Client: The target is a bacterial phosphoribosylaminoimidazole carboxylase ATPase subunit, possibly just one domain of it: MADITVKNLFDGIPESLAEEKIDGLLETSAFRVERIVSRGQASPPGYWYDQEEQEWVLLLSGSAGLKFFGQDALTILKPGDSLLIPAHARHRVEWTDPAQDTVWLAFFFSG

The starting design is an antibody Fv with a heavy chain (HC) and a light chain (LC): VH: QLQLQESGPGLVKPSETLTLTCTVSGGSISSSEILWVWIRQPPGKGLEWIGHIYNGEYTYYNPSLKSRVTVSVDTSKNQFSLKLNSVAATDTALYYCARIDPEETSDAFDIWGQGTLVTVSS VL: QSALTQPASVSGSPGQSITISCTGTSSDVRNADNPSWYQQHPGKAPELMIYKNSERPSGVSDRFSGSKSGNTASLTISGLQAEDEADYYCSSQDKFYGNVFGGGTKLTVL

The predicted pose of the binder on its target:
């Protein structure tokens, strides 16, 4: 009998979170899904994400500020917010809420 | 045409502090979004990133060296500097300064200094 | 923990094509795919040959090309010439370890 188990994205978050916690949830040839947990972490100075894959990201809890290269204004995310980050759209995480867990659900895909 | 030139002592005694300076010419050290970078190469060995200063203000260092490294900027002299504390023989290397311009090459080192050899010897 | 692995040496004859590999494991899935390549002749500073995986700076011969498949980047040099004999380094940005270089590959032209 195949095991069908319920998993909660708010479970399994460590009390101490020195770095972001990234958990692979699902991977196929077409896409992968990750849970990302942040608690005050931000992108290091001079670091820009520049990904081959497109990323659709949903913020489930907490808050974050994203910066896209060439744009002055931050993109502020609150629970329930989602956005599509196109391939090679350079961005960095300027801040995540240090007082609570920021839980992200991210879908990575090509095309 | 932007150019980089390293300067500093060729010989440093063990346990002392190595200080190197990179002079930027043909451009401004204060240019927005630029990374000013230190890289080293032990004789006959590969390249190792030491650290950089981003946007003239924010530093980031190789975790293996972080406790001993400081990178700083002197805008009045159009220079940035490396300090490496408590040097040992394993710090003997060619030291390069370099630039990343994210607008031009994203995260690649497009301009390098000529390098300066630093020997750590008693 | 991110590391970039290159073969220690490769060789080829004049006129041949050769490929230098650079294999790494990303420590952050969001930053996988902008390797750069540097050529270093003896006694000289490294020179940028390829950035953003496949882009050539102005002045770099189109004999040099870059590509990537999975977590392996490749530098291909076609029409090998004696002056191509050098050390070659790949590099990429790692969120936790900064700018990471491969160990270098010595290309010998026989």
């Amino acid at each position: 009998m195949a095991d069908i188990t319920v998993k909660n994205l708010f479970d399994g978050i460590p009390e101490s979170l020195a770095e972001e916690k990234i958990d692979g949830l699902l991977e196929t040839s077409a896409f992968r899904v990750e849970r990302i947990v942040s608690r005050g972490q931000a992108s290091p100075p001079g670091y820009w994400y520049d990904q081959e894959e497109q990323e659709w990201v949903l913020l489930l809890s907490g808050s974050a500020g994203l910066k896209f290269f060439g744009q002055d204004a931050l993109t502020i995310l609150k629970p329930g917010d989602s956005l599509l980050i196109p391939a090679h759209a350079r961005h960095r995480v300027e801040w995540t809420d240090p007082a609570q867990d920021t839980v992200w659900l991210a879908f990575f895909f090509s095309g | 045409q932007l150019q980089l030139q390293e300067s500093g002592p060729g010989l440093v005694k063990p346990s002392e502090t190595l200080t190197l300076t990179c002079t930027v010419s043909g451009g401004s050290i204060s240019s927005s979004e630029i990374l000013w970078v230190w890289i080293r190469q032990p004789p006959g060995k590969g390249l190792e990133w030491i650290g950089h200063i981003y946007n003239g203000e924010y530093t980031y260092y190789n975790p293996s060296l972080k406790s001993r490294v400081t990178v700083s900027v002197d805008t009045s002299k159009n220079q940035f500097s490396l300090k490496l504390n408590s040097v040992a023989a394993t710090d003997t290397a060619l030291y390069y300064c370099a630039r990343i311009d994210p607008e031009e090459t994203s995260d690649a080192f497009d301009i390098w200094g000529q390098g300066t050899l630093v020997t750590v010897s008693s | 923990q991110s590391a970039l692995t290159q073969p220690a040496s490769v060789s080829g004859s004049p006129g041949q094509s050769i490929t230098i590999s650079c294999t790494g494991t990303s420590s952050d899935v969001r930053n996988a795919d902008n390797p750069s390549w540097y050529q270093q002749h003896p006694g000289k500073a490294p020179e940028l040959m390829i950035y953003k995986n496949s882009e050539r700076p102005s002045g770099v011969s189109d004999r040099f090309s870059g590509s990537k498949s999975g977590n392996t980047a490749s530098l291909t040099i076609s029409g090998l010439q004696a002056e191509d004999e050098a050390d070659y380094y790949c590099s990429s940005q790692d969120k936790f370890y900064g700018n990471v270089f491969g160990g270098g590959t010595k290309l010998t032209v026989l």

How does it sit?

Consultant: All structures and binding effects here are computed predictions, not measurements. Numbering runs sequentially along each chain, and binder residues carry HC or LC.

The antibody mostly covers target loops. HC L35, Y54, Y58 and Y60 gather around the target's P44, P45 and G46, and HC H52 hydrogen-bonds to that P45's backbone. HC P102 and E103 lean on target F69, while HC E33 forms a salt bridge with target K67. The LC meets target Y47, Y49 and several acidic residues, with LC K95 pairing with target E20.

Client: True or false: in the first trial, LC D to S at position 28 plus V to D at position 29 would boost affinity.

Consultant: False; predicted affinity stays about level. LC D28 rests on and hydrogen-bonds to target Y49, but lies near the negative target E20. Serine keeps no stable contact. LC V29's backbone hydrogen bond to target R32 also goes, and the new aspartate only grazes target Y47. Relief from repulsion may offset these losses. The starting antibody remains the working design.

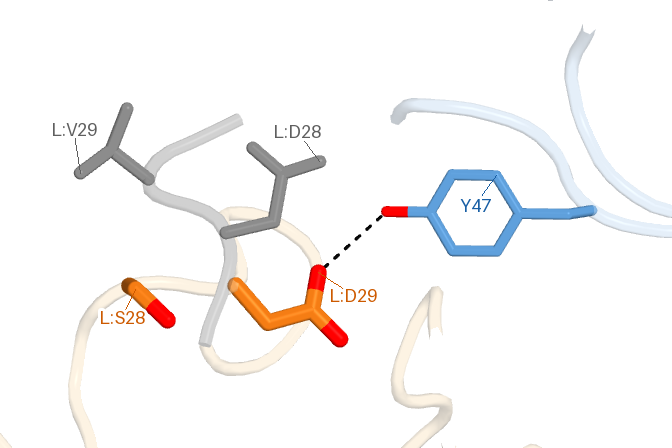
LC D to S at position 28 and V to D at position 29 near target Y47, with the old binder overlaid on the new pose, old side chains gray, new ones orange and target residues blue. Only one of the repeated predictions is pictured each time, with dashes for its possible hydrogen bonds; the text goes by what most predictions agree on, which may be fewer bonds.

Client: Is the variant with HC Y to K at position 54 worse at binding than the working design?

Consultant: Yes, it is predicted to be far worse. The tyrosine lies against target P45 and G46. Lysine yields no reliable pose, so its contacts are unknown, but a flexible, charged side chain plausibly suits that largely nonpolar patch poorly.

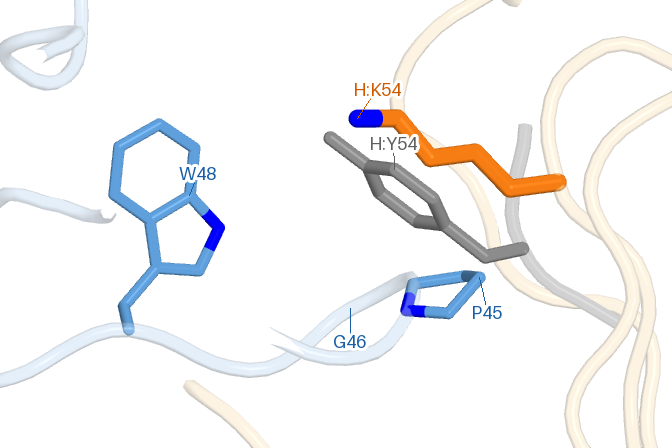
HC Y to K at position 54, with target P45, G46 and W48.

Client: Would HC S to E at position 106 strengthen the grip?

Consultant: No, modelled binding stays roughly where it is. Serine hardly reaches target D50 and R90. Glutamate contacts both, forming a salt bridge with the arginine while approaching the aspartate's like charge. The effects may cancel, and serine stays.

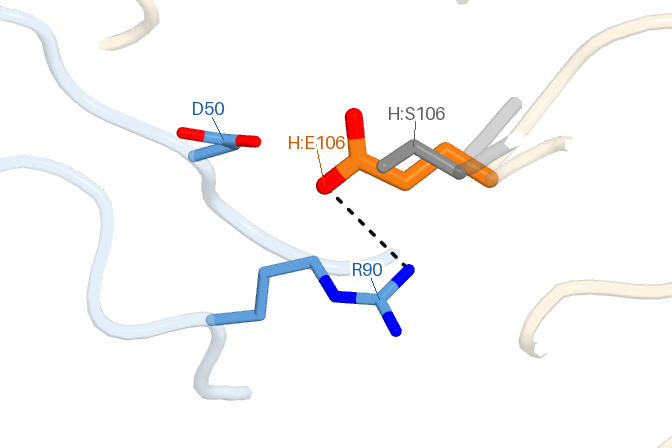
HC S to E at position 106, with target D50 and R90.

Client: What happens to binding if we go with HC L to F at position 35?

Consultant: It is predicted to get much weaker. Either side chain touches target G46, but with phenylalanine, HC H52 loses its hydrogen bond to target P45 and HC E33 its salt bridge to target K67. The bulkier ring may disturb a close fit.

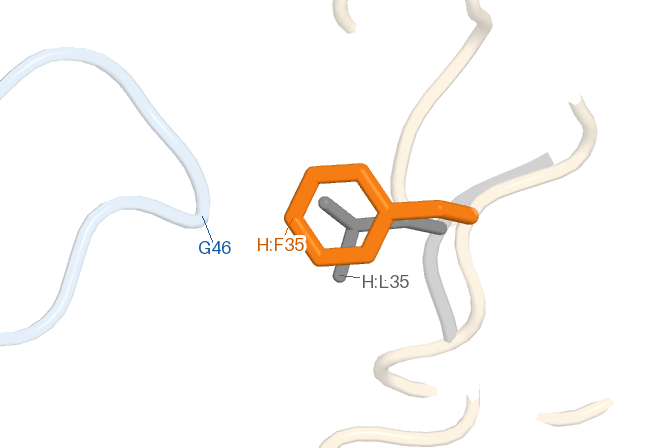
HC L to F at position 35, with target G46.

Client: True or false: HC Y to K at position 60 with S to Q at position 106 would raise affinity.

Consultant: False; computed affinity falls sharply. In the working design, HC Y60 covers target P44 and P45, while HC S106 makes little contact. The variant cannot be placed with confidence. Losing a ring against two prolines is a plausible cause, but this trial doesn't separate the substitutions.

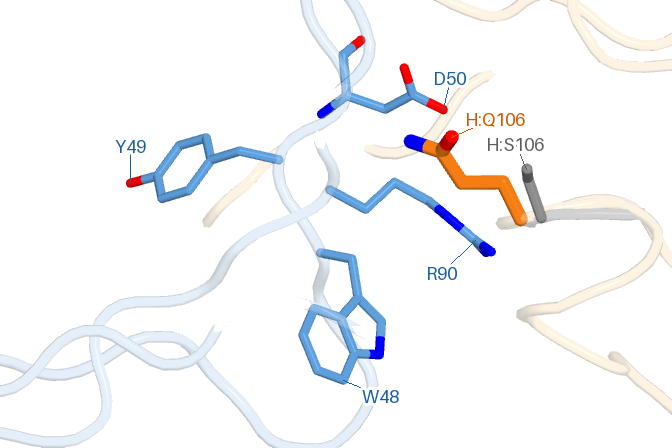
HC S to Q at position 106, overlaid on the earlier design's pose, with target W48, Y49, D50 and R90.

Client: Is the variant with HC Y to F at position 54 and P to A at position 102 a worse binder than the working design?

Consultant: Yes, far worse in the prediction. Phenylalanine still lies against target P45 and G46. Alanine keeps proline's backbone hydrogen bond to target R90 but loses the contact with target F69, and HC E33 parts from target K67. This trial alone cannot assign the drop to either substitution.

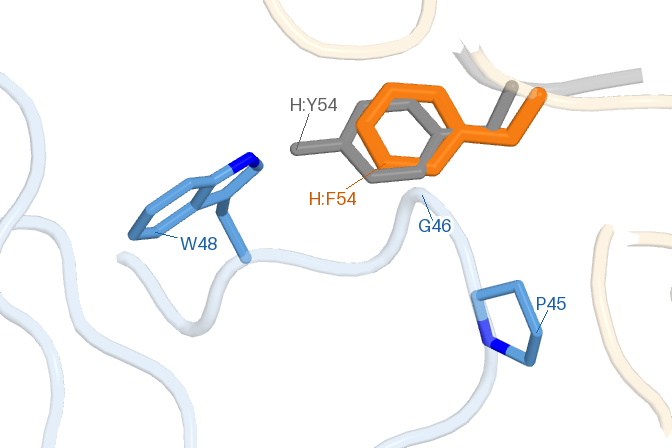
HC Y to F at position 54, with target P45, G46 and W48.

Client: Would LC F to N at position 96 tighten the hold on the target?

Consultant: No, expected binding is about the same. Phenylalanine rests against target E19, which asparagine only brushes. A hydrophobic ring beside an acidic side chain may contribute little to begin with.

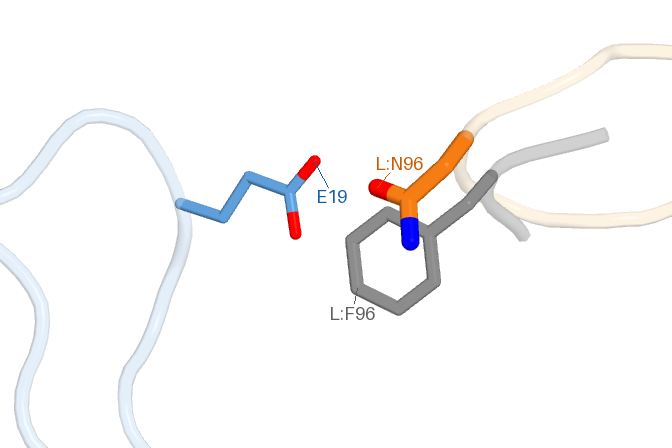
LC F to N at position 96, with target E19.

Client: What happens with LC R to K at position 30?

Consultant: Nothing really; predicted binding is roughly unchanged. Arginine lies along target Y49 and F108, whereas lysine keeps the charge but finds no lasting partner. That packing appears dispensable here.

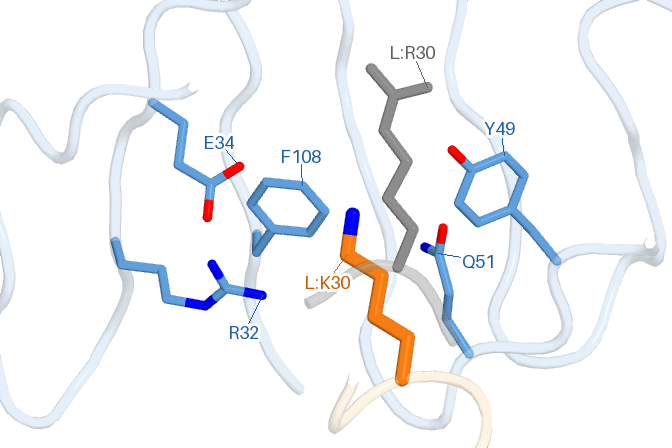
LC R to K at position 30, with the old binder overlaid on the new pose, near target R32, E34, Y49, Q51 and F108.

Client: True or false: HC P to A at position 102, on its own, would boost affinity.

Consultant: False; modelled affinity stays about level. Like proline, alanine touches target F69 and bonds through its backbone to target R90. HC E33 trades target K67 for F69, and LC N31 loses its hydrogen bond to target Y47.

So losing the K67 salt bridge probably doesn't explain the earlier drops by itself. The paired trial's decline now points to phenylalanine at HC position 54, alone or in combination with this alanine.

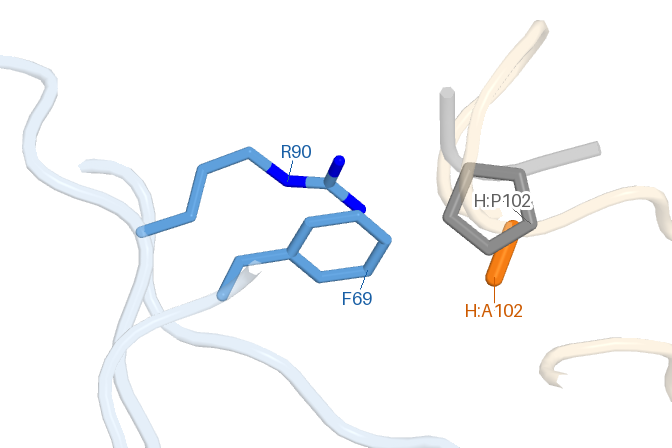
HC P to A at position 102, with target F69 and R90.

Client: Is the variant with HC Y to L at position 54 worse than the working design?

Consultant: No, its predicted binding is about equivalent. Leucine gives up the tyrosine's packing on target P45 and G46, only skimming the glycine. LC Q93 gains a hydrogen bond to that glycine's backbone, while LC N31 loses its bond to target Y47 and LC K95 its contact with target P44.

Neither the ring nor its hydroxyl seems essential, then, and the contacts don't explain why the phenylalanine-containing variant fares so badly. The working design is still the starting one.

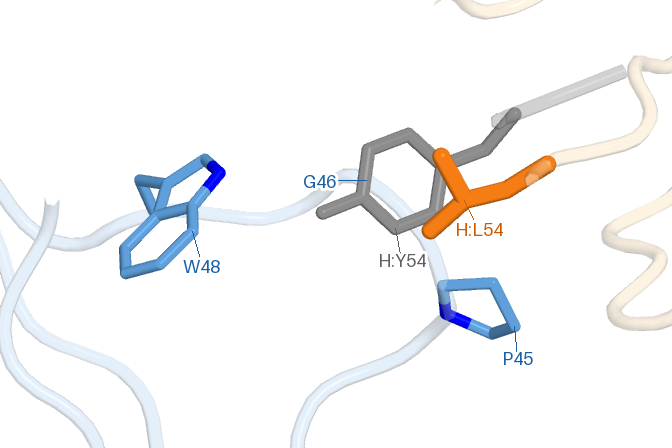
HC Y to L at position 54, with target P45, G46 and W48.

Client: Would HC P to H at position 102 strengthen the grip?

Consultant: Yes, it strengthens predicted binding. Histidine keeps proline's contacts with target F69 and R90. It also packs against target G46 and W48, hydrogen-bonding to W48 and to the G46 backbone. HC E33 leaves target K67 to settle against W48 and F69, making its own hydrogen bond to W48.

Since alanine changes little, the gain probably comes from histidine's reach and its ring's ability to both pack and hydrogen-bond. This substitution enters the working design.

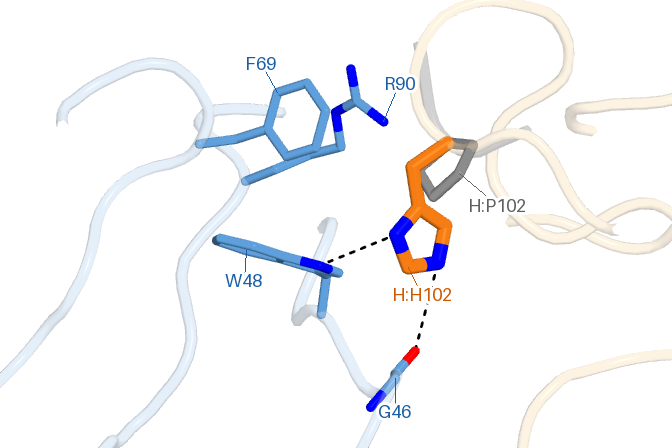
HC P to H at position 102, with target G46, W48, F69 and R90.

Client: What happens if we add LC D to L at position 28 and D to N at position 33?

Consultant: Computed binding improves. LC D28 has no persistent contact in the current working design, nor does leucine. LC D33 sits near the like charge of target E52. Asparagine removes that repulsion, nestles against target D50 and H88, and hydrogen-bonds to D50, including backbone to backbone.

Nearby, LC R30 gains a salt bridge with target E53. LC N31 exchanges its bond to target Y47 for one to the E52 backbone and packs against Q51, while LC N34 loses its bond to target D50. The contacts suggest asparagine matters more, but neither substitution is tested alone. Both are carried forward.

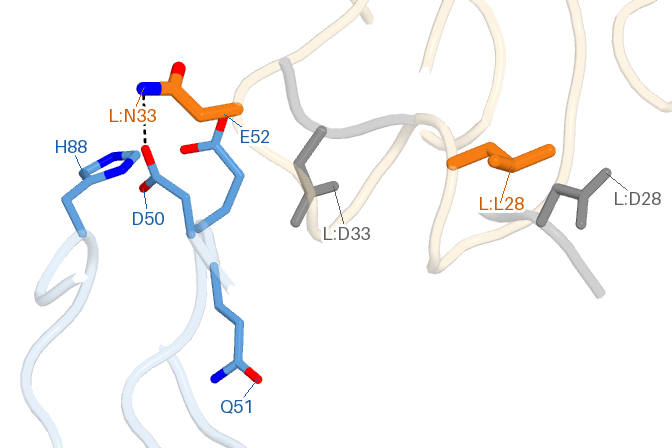
LC D to L at position 28 and D to N at position 33, with target D50, Q51, E52 and H88.

Client: True or false: HC Y to L at position 60 would increase affinity.

Consultant: False; predicted affinity goes down. Leucine still touches target P44 and P45, but LC K95 loses contact with P44. A broad aromatic face probably covers these prolines better, which also fits the earlier trial with lysine here. Tyrosine stays.

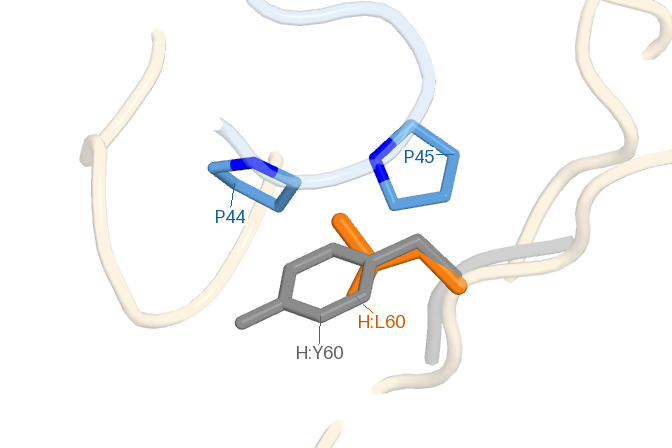
HC Y to L at position 60, with target P44 and P45.

Client: Is the variant with LC D to I at position 94 and F to R at position 96 worse than the working design?

Consultant: Yes, its modelled binding is far worse. LC position 94 only grazes target Y47 either way. Arginine replaces the ring's packing on target E19 with a salt bridge, but the pose shifts. HC Y54 loses a hydrogen bond it makes to target W48 in the working design, LC R30 its salt bridge to target E53, and LC N31 its bond to the target E52 backbone. These losses seem to outweigh the new pairing, though either substitution could be responsible. Neither is kept.

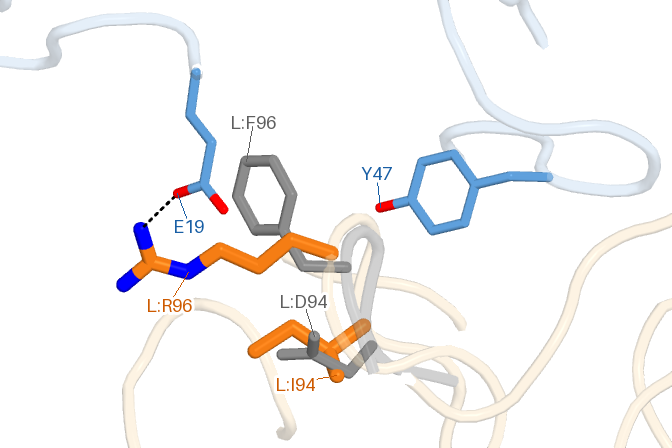
LC D to I at position 94 and F to R at position 96, with target E19 and Y47.

Client: Which design comes out best overall?

Consultant: The one with HC P to H at position 102, LC D to L at position 28 and LC D to N at position 33. It has a confidently modelled interface and is predicted to bind far better than the start: VH: QLQLQESGPGLVKPSETLTLTCTVSGGSISSSEILWVWIRQPPGKGLEWIGHIYNGEYTYYNPSLKSRVTVSVDTSKNQFSLKLNSVAATDTALYYCARIDHEETSDAFDIWGQGTLVTVSS VL: QSALTQPASVSGSPGQSITISCTGTSSLVRNANNPSWYQQHPGKAPELMIYKNSERPSGVSDRFSGSKSGNTASLTISGLQAEDEADYYCSSQDKFYGNVFGGGTKLTVL

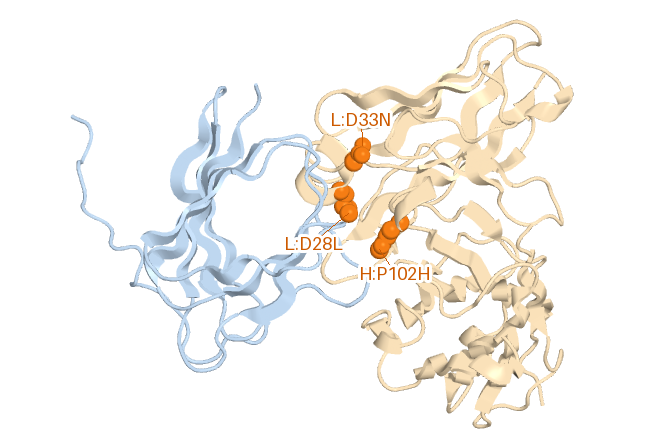
The whole final complex, with the target pale blue, the binder pale orange and side chains that differ from the start as orange spheres.

Client: So what does this target want from a binder?

Consultant: The predictions favor a close fit around target P44, P45 and G46: tyrosine at HC position 60, leucine rather than phenylalanine at 35, and tyrosine at 54, where leucine is also tolerated. At HC position 102 they favor histidine, a polar ring that reaches target G46 and W48 while keeping F69.

Along the target's acidic stretch from D50 to E53, they favor a less negative LC loop, with neutral, hydrogen-bonding N33 accompanied by L28. LC K95 pairs with target E20 in both the starting and final designs, though no trial tests it.

They argue against lysine in place of the rings facing the target's prolines, and against counting on a new salt bridge when it comes with a nearby like charge or a shifted pose.